# Mutations in an antibody Fv designed against a bacterial protein

Target, a large polyvalent protein-associated domain-containing protein: MVLEELLKHDETFRYQLLSRMVEDCNYYLGYGNRNTRDLWANDEWEQIEIMQALYESFPPEKKPEWLTPDDILGYGERMLTPLGEI

Starting Fv: VH: EVQLVESGPALVKPTQTLTLTCSFSGFSLSTSFVTVSWIRQPPGKALEWLALIYLMTDSDYITYSSSLKTRLTISKDTSKSQVVLTMTNMDPVDTATYYCARYDVIDLPPSSESELWGRGTLVTVSS VL: QPVLTQPPSASGTPGQRVTISCSGSSSIIRKARVSWYQQVPGTAPKLLIYGNNKRPSGVPDRFSGSKSATSASLAISGLQSEDEADYYCAALAWLGRLVLVFGGGTKLTVL

Folding the sequences together gives this model.
Amino acid sequence: MVLEELLKHDETFRYQLLSRMVEDCNYYLGYGNRNTRDLWANDEWEQIEIMQALYESFPPEKKPEWLTPDDILGYGERMLTPLGEI
Amino acid sequence: EVQLVESGPALVKPTQTLTLTCSFSGFSLSTSFVTVSWIRQPPGKALEWLALIYLMTDSDYITYSSSLKTRLTISKDTSKSQVVLTMTNMDPVDTATYYCARYDVIDLPPSSESELWGRGTLVTVSS
Amino acid sequence: QPVLTQPPSASGTPGQRVTISCSGSSSIIRKARVSWYQQVPGTAPKLLIYGNNKRPSGVPDRFSGSKSATSASLAISGLQSEDEADYYCAALAWLGRLVLVFGGGTKLTVL
Repeated sequence: MVLEELLKHDETFRYQLLSRMVEDCNYYLGYGNRNTRDLWANDEWEQIEIMQALYESFPPEKKPEWLTPDDILGYGERMLTPLGEI
Repeated sequence: EVQLVESGPALVKPTQTLTLTCSFSGFSLSTSFVTVSWIRQPPGKALEWLALIYLMTDSDYITYSSSLKTRLTISKDTSKSQVVLTMTNMDPVDTATYYCARYDVIDLPPSSESELWGRGTLVTVSS
Repeated sequence: QPVLTQPPSASGTPGQRVTISCSGSSSIIRKARVSWYQQVPGTAPKLLIYGNNKRPSGVPDRFSGSKSATSASLAISGLQSEDEADYYCAALAWLGRLVLVFGGGTKLTVL
């Protein structure tokens, strides 16, 4: 439902959202202290899944040059690998 | 409409290599961002995950069950819309129904059609 | 080897509410995406719950899921005779790599 509506937006919107969501992941992993409320999707799994879907929605020549599918998966690994219980 | 069909031998002798194919119709593997898993179920026993391949534009991400990883290889053939599992050194304890299952990230939230299982194929390992 | 533990069996009478547990370590469950599957004997599993607590379209709202740091639970309210089946939890988790872990399954009997 939510993803279907996001994918109906134009390329500019989808590109800006993807860029914002990447910045949210960087903040989450850094100064955001892994707070899920700082993610656009408000959920780690959905964040990564929506980012992947937005990335795929661009034709090859329109995909961001600064982002790869491996980068998106790497955000998932870093965000979702349990930290040691401290 | 997307459908998955497992295919492979019904009988395998001990030590032989099993090759299973998961064939997709109604969807192309070249569109990326699909997760395909292989799962097995020995008769009367629990489901056991074997391997997954997460399809990506440039390269795929592949993981295996840790206990079986030395015996398993998963790959794709995009032109045939197939995912292939190879399992070496088969033993009678490997007798099971083998399933492939697909999760399509693009269709979120999932519907009853966004995670699909094949009907399964029984593989019997016997002399 | 990661393990998810389910009771081997559960039972209830028509109209009752039944819960099925799925236990694991916090390192497995806390950050995992939990799914629940129904399997009628002789058929492939069917997705009941994804994303810990969400229902795919076509699944009745009498099926619900929840998750805590070390466990997940499937609840079936208004139990019906056709709910007699095997039920599996599964967790998709990052444990050094992406893995899928199934519970041992619970045979639900409707009395």

Numbering is sequential along each chain. Binder residues are marked VH or VL, and unmarked residues belong to the target.

The site is largely helical, with hydrophobic W45, L73 and L80 among acidic residues. Initially, VL W94 covers all three, VH Y54 and VH Y61 meet L73, and VL K31, VL R33 and VL K54 form salt bridges with E44, E49 and E46, respectively. All structures and outcomes here are computed predictions, and real binding may differ.

## Round 1: VL R to Y at position 33, L to M at 98

The variant ties with the start, which remains the running best. In CDR-L1, VL R33 lies against W45 and pairs with E49, whereas the tyrosine meets T12 and Q16 in a different pose. The tie therefore does not show that tyrosine suits the original site.

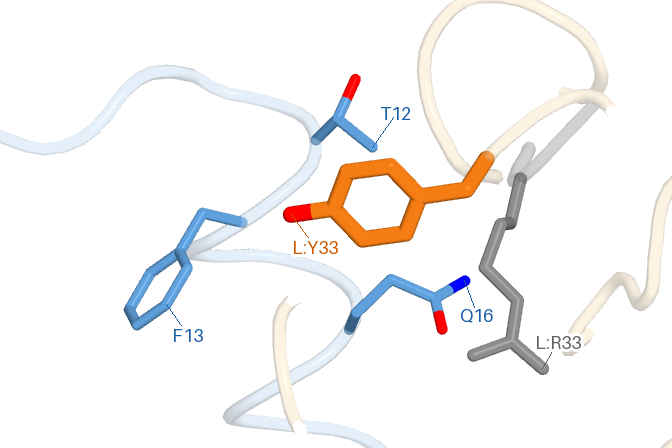
VL R to Y at position 33 near T12 and Q16, with the old binder laid onto the new pose (old side chain gray, new orange, target blue). In every panel, a dashed line is a polar contact in that particular model; a bond that most other predictions lack is treated as absent in the text.

## Round 2: VH Y to L at position 61; VL R to W at 30, R to H at 33, G to V at 96

By the score, this design is far inferior. No reliable pose emerges, but losing the VH Y61 ring on L73 and the VL R33 charge beside E49 may both matter.

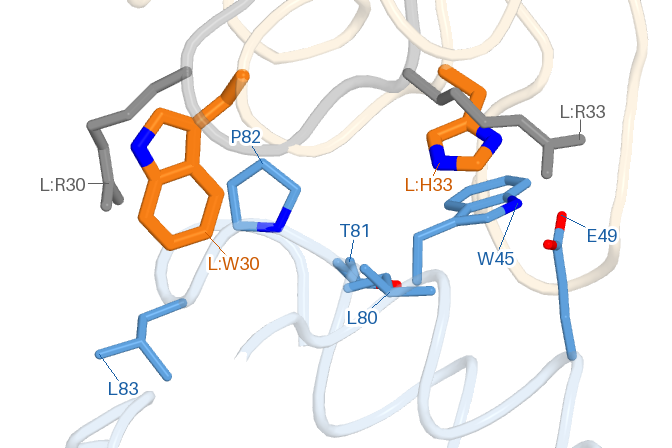
VL R to H at position 33 and R to W at 30, with W45, E49 and P82.

## Round 3: VH M to Q at position 56, T to S at 57

This pair is superior and becomes the running best. In CDR-H2, glutamine keeps methionine's contact with P69 and trades L73 packing for a hydrogen bond to D70. Serine bonds to E56 through both backbone and side chain, where threonine only grazed it. Neutral donors plausibly suit these carboxylates, though neither mutation is tested alone.

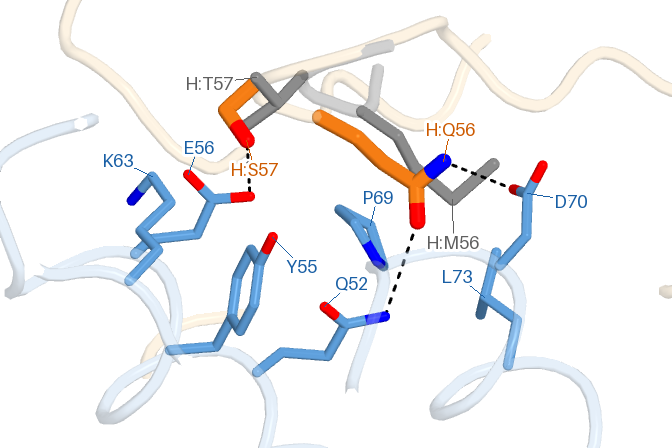
VH M to Q at position 56 and T to S at 57, with E56, P69 and D70.

## Round 4: VH Y to Q at position 61, Y to L at 103; VL S to D at 27, L to F at 98

The result is far inferior to the running best. Its pose is uncertain, but aspartate may repel E85, which VL S27 touched, and glutamine may cover L73 less well than VH Y61.

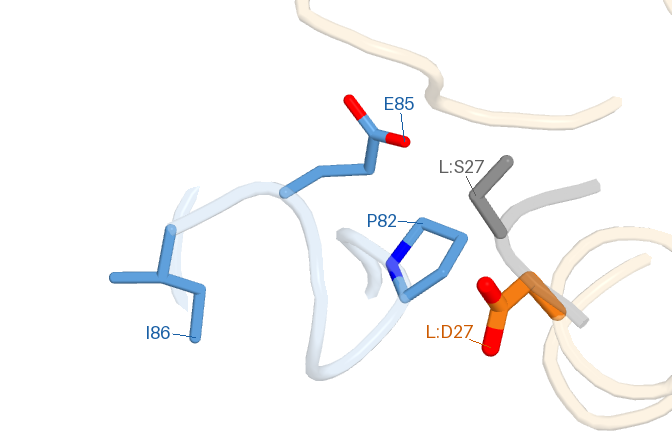
VL S to D at position 27, with P82 and E85.

## Round 5: VH Y to L at position 61, D to E at 107; VL R to E at 30, L to R at 95

These mutations prove far inferior. VH L61 loses the tyrosine's packing on L73, and VH Q56 releases P69 and D70. A new salt bridge from VL R95 to E85 apparently cannot compensate.

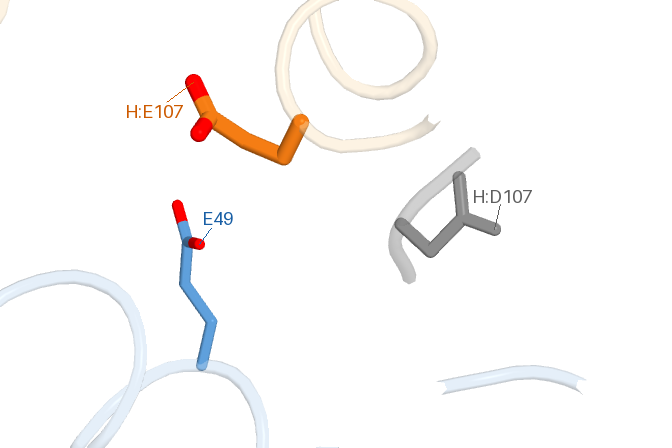
VH D to E at position 107 near E49, overlaid in the new pose.

## Round 6: VH S to G at position 57, D to E at 107; VL L to T at 95, L to F at 98

The score rates this variant far inferior. It cannot be placed confidently, although glycine removes the hydroxyl that bonded to E56, and VL F98 might crowd W45.

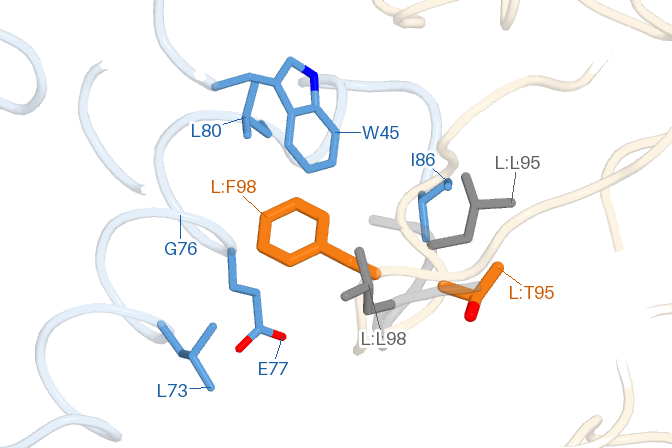
VL L to F at position 98 and L to T at 95 near W45 and L80, in the earlier pose.

## Round 7: VH Y to E at position 54, Q to E at 56, D to L at 107, L to F at 108

This combination is inferior by a wide margin. The pose shifts, VH E54 scarcely reaches L73, and the CDR-H2 hydrogen bonds to E56 and D70 disappear. Repulsion between the added glutamates and the acidic surface is a likely contributor.

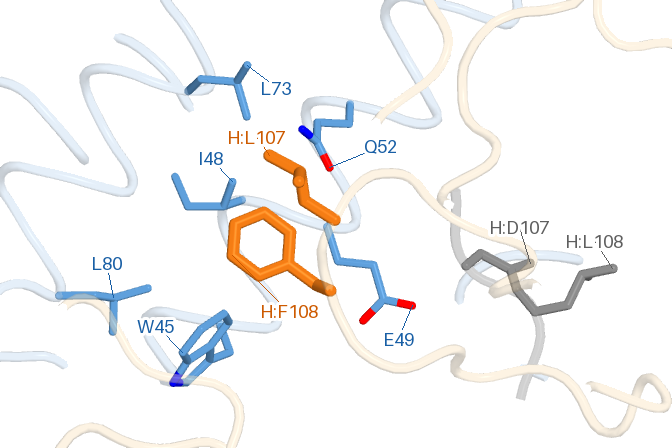
VH L to F at position 108 and D to L at 107 near E49 and Q52, overlaid in the new pose.

## Round 8: VL S to T at position 26, R to S at 33

The pair is far inferior. No dependable pose is available, but VL S26 was peripheral, so suspicion falls on losing the arginine's contacts with W45 and E49.

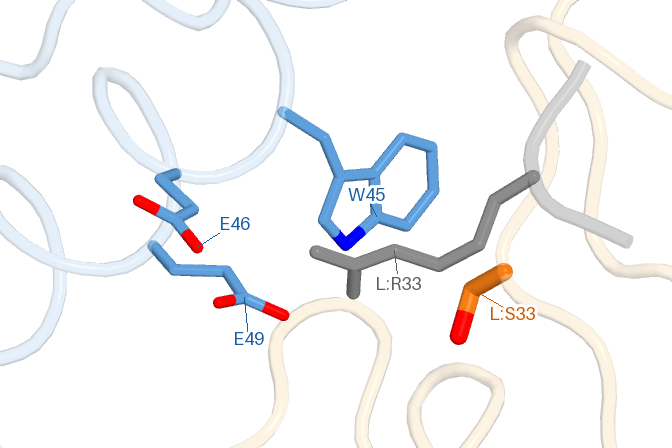
VL R to S at position 33, with W45 and E49.

## Round 9: VH F to Y at position 33; VL R to S at 33

Again the design is far inferior, and its placement unresolved. Tyrosine adds a hydroxyl to the CDR-H1 ring that met E56, but its effect cannot be separated from the arginine's removal.

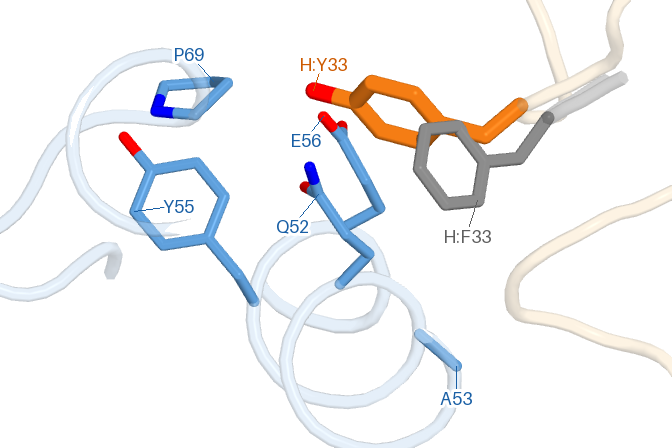
VH F to Y at position 33 near Q52 and E56, in the earlier pose.

## Round 10: VH L to W at position 108; VL R to S at 33

This variant is also far inferior and lacks a trustworthy pose. VH L108 only brushed M1. Similar losses with three different partners implicate VL S33, probably too short to cover W45 and unable to offset the charge of E49.

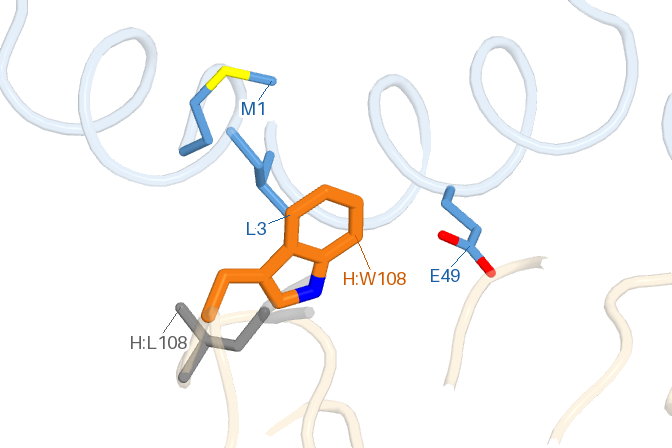
VH L to W at position 108, with M1, L3 and E49.

## Round 11: VH F to W at position 33; VL S to T at 27, L to P at 92, W to Y at 94

A far inferior design results. In CDR-L3, VL Y94 retains the tryptophan's partners and VL P92 still meets W45. However, the pose shifts, links to D70 and E46 break, and VH D107 approaches the like-charged E49. Proline may distort the loop.

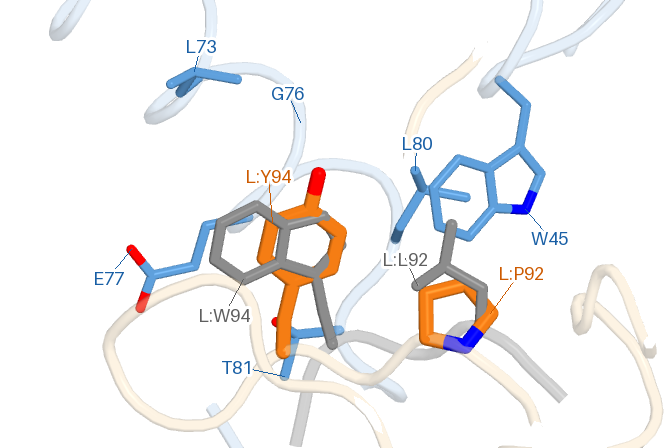
VL W to Y at position 94 and L to P at 92, with W45 and L80.

## Round 12: VH D to E at position 58; VL R to Y at 30, A to Y at 93, G to D at 96

The score is essentially unchanged, and the running best stays. The longer VH E58 keeps P69 and adds a hydrogen bond to Y55, while VL D96 brings negative charge near E77. These effects may cancel.

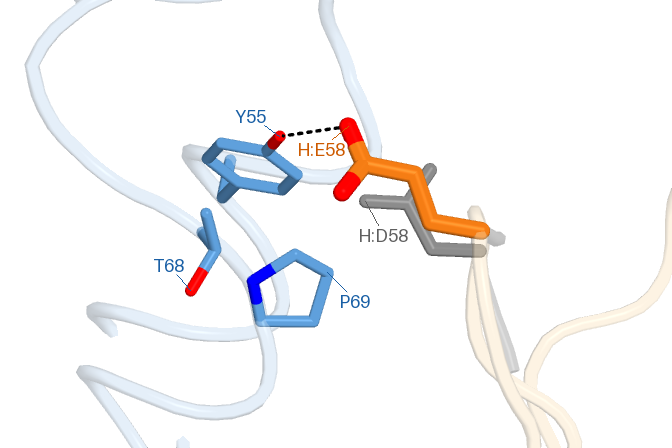
VH D to E at position 58, with Y55 and P69.

## Round 13: VH Q to I at position 56, D to L at 107

This pair is inferior. Isoleucine still touches P69, but its side chain cannot hydrogen-bond to D70. The bonds from VH S57 to E56 and VL K54 to E46 also vanish, seemingly outweighing new packing of VH L107 against E49.

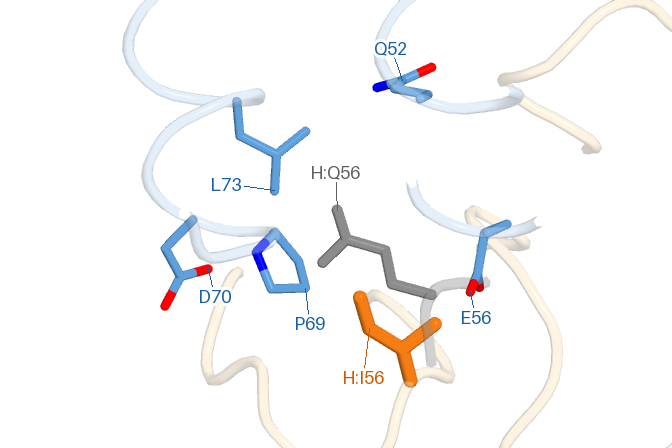
VH Q to I at position 56, with P69 and D70.

## Round 14: VH F to L at position 33, D to L at 107, P to Y at 109

Superior by the score, these mutations are carried forward. VH L33 rests against Q52, A53 and E56, where phenylalanine met only E56, and neighboring VH S32 gains a hydrogen bond to E56. The smaller side chain may fit the helix better. In CDR-H3, VH L107 makes no lasting contact but removes a charge the target might repel, and VH Y109 keeps proline's contact with M1.

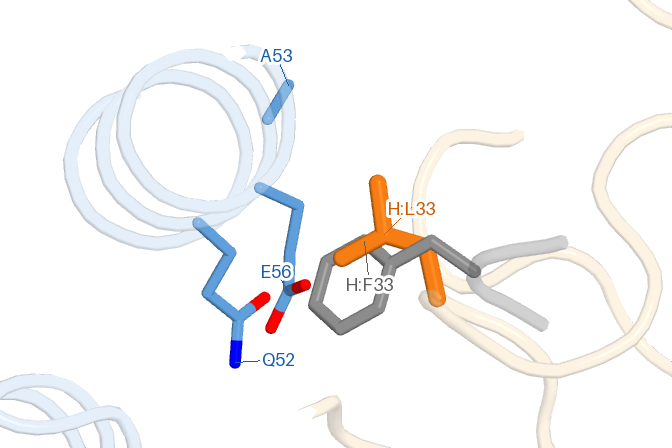
VH F to L at position 33, with Q52, A53 and E56.

## Round 15: VH D to L at position 58, S to G at 111, E to D at 115

The variant is level with the running best and is not kept. VH L58 extends packing from P69 to T68, but VH Q56 leaves L73 and VH V105 leaves E49. The other two positions make no stable contact.

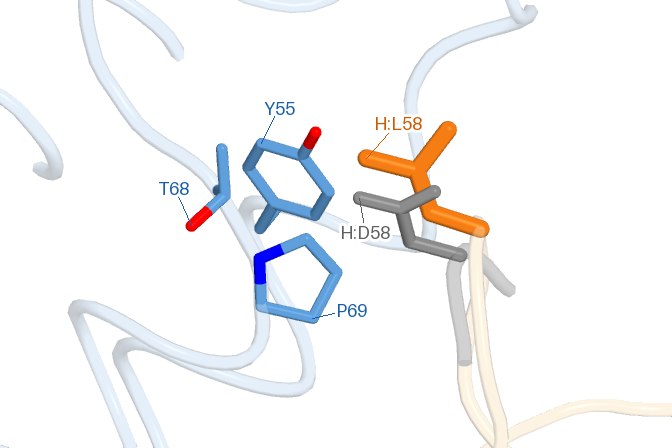
VH D to L at position 58, with T68 and P69.

## Round 16: VH S to Q at position 57, Y to F at 109; VL R to I at 33, L to I at 92

The outcome is far inferior. VH Q57 bonds to E56 and K63 but lacks serine's backbone bond. VL I33 keeps W45 without the E49 salt bridge, VL I92 withdraws from W45, and links to D70 and E46 are lost.

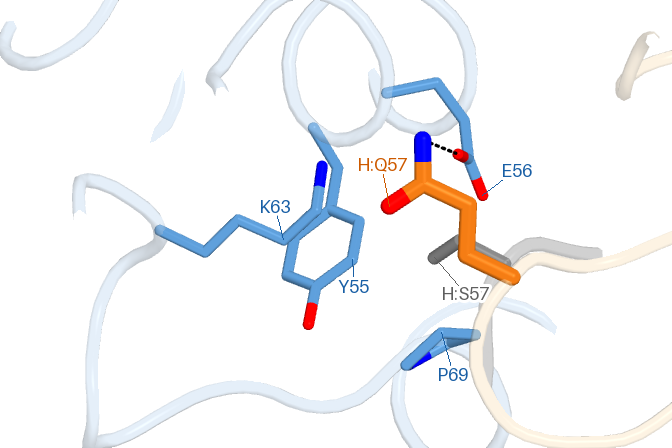
VH S to Q at position 57, with E56 and K63.

## Round 17: VH D to L at position 58; VL L to W at 92, A to M at 93, R to G at 97

This set is superior and becomes the running best. VL W92 offers W45 a broader surface than leucine, and VL L95 gains P82. VL K31 bonds to the M79 backbone, though it also nears the positive R34. VH L58 repeats its packing from the tie in round 15, suggesting that the CDR-L3 mutations contribute, without singling one out.

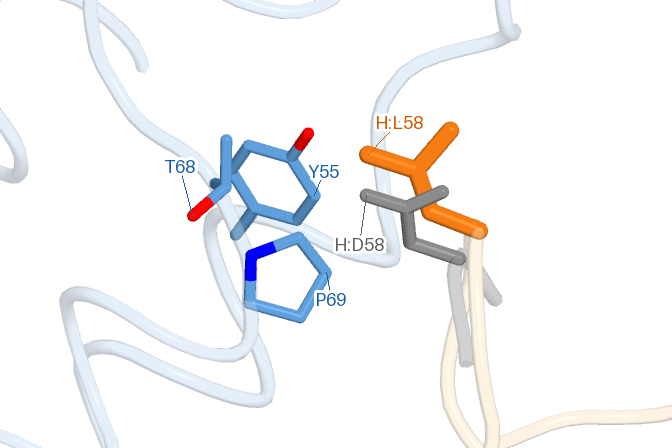
VH D to L at position 58, with Y55, T68 and P69.

## Round 18: VH S to N at position 57, L to I at 107, L to F at 108; VL L to V at 95

By the score, the variant is far inferior. Asparagine keeps a side-chain bond to E56 but loses the backbone bond, VH F108 leaves L3 for E49, and VL V95 loses P82. New packing of VH I107 against W45 and E49 apparently does not make up for this.

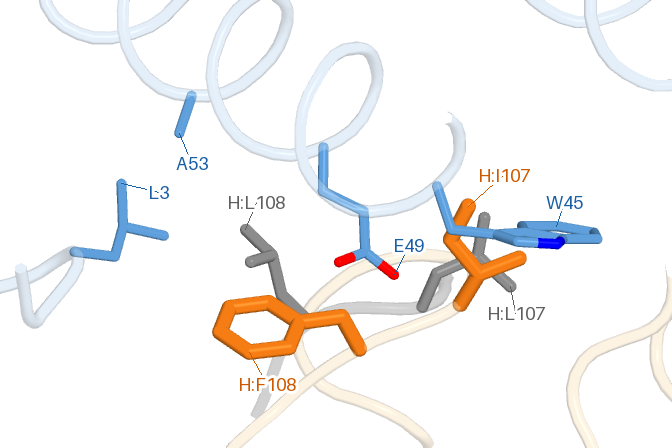
VH L to F at position 108 and L to I at 107, with L3, W45 and E49.

## The final design and the target's preferences

The overall best combines rounds 3, 14 and 17 and is far superior to the start by the score, with a confidently predicted interface.

Final Fv: VH: EVQLVESGPALVKPTQTLTLTCSFSGFSLSTSLVTVSWIRQPPGKALEWLALIYLQSLSDYITYSSSLKTRLTISKDTSKSQVVLTMTNMDPVDTATYYCARYDVILLYPSSESELWGRGTLVTVSS VL: QPVLTQPPSASGTPGQRVTISCSGSSSIIRKARVSWYQQVPGTAPKLLIYGNNKRPSGVPDRFSGSKSATSASLAISGLQSEDEADYYCAAWMWLGGLVLVFGGGTKLTVL

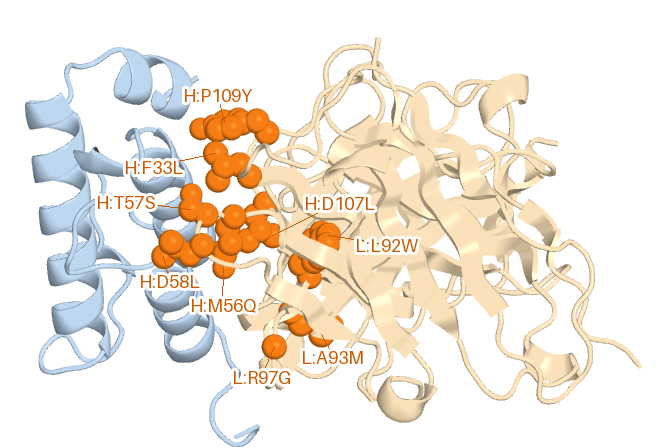
The final complex, with the target pale blue, the binder pale orange and side chains that differ from the start as orange spheres.

The predictions favor aromatic cover for the hydrophobic patch: VL W92 and VL W94 on W45, the latter extending to L80, and VH Y54 and VH Y61 on L73. Leucine fits at VH positions 33 and 58. The acidic surroundings suit neutral donors, VH Q56 for D70 and VH S32 and VH S57 for E56, along with positive VL K31 and VL K54 for E44 and E46. Arginine remains preferred at VL position 33 in this pose, although the final model shows only its W45 packing, without the salt bridge.

The predictions disfavor designs that add acids at VH positions 54 and 56, replace VH S57 or VH Y61, or shorten VL R33 to serine. Because mutations always come in groups, these preferences are inferences, but every modelled pose that loses the CDR-H2 hydrogen bond to D70 or the backbone bond to E56 is inferior.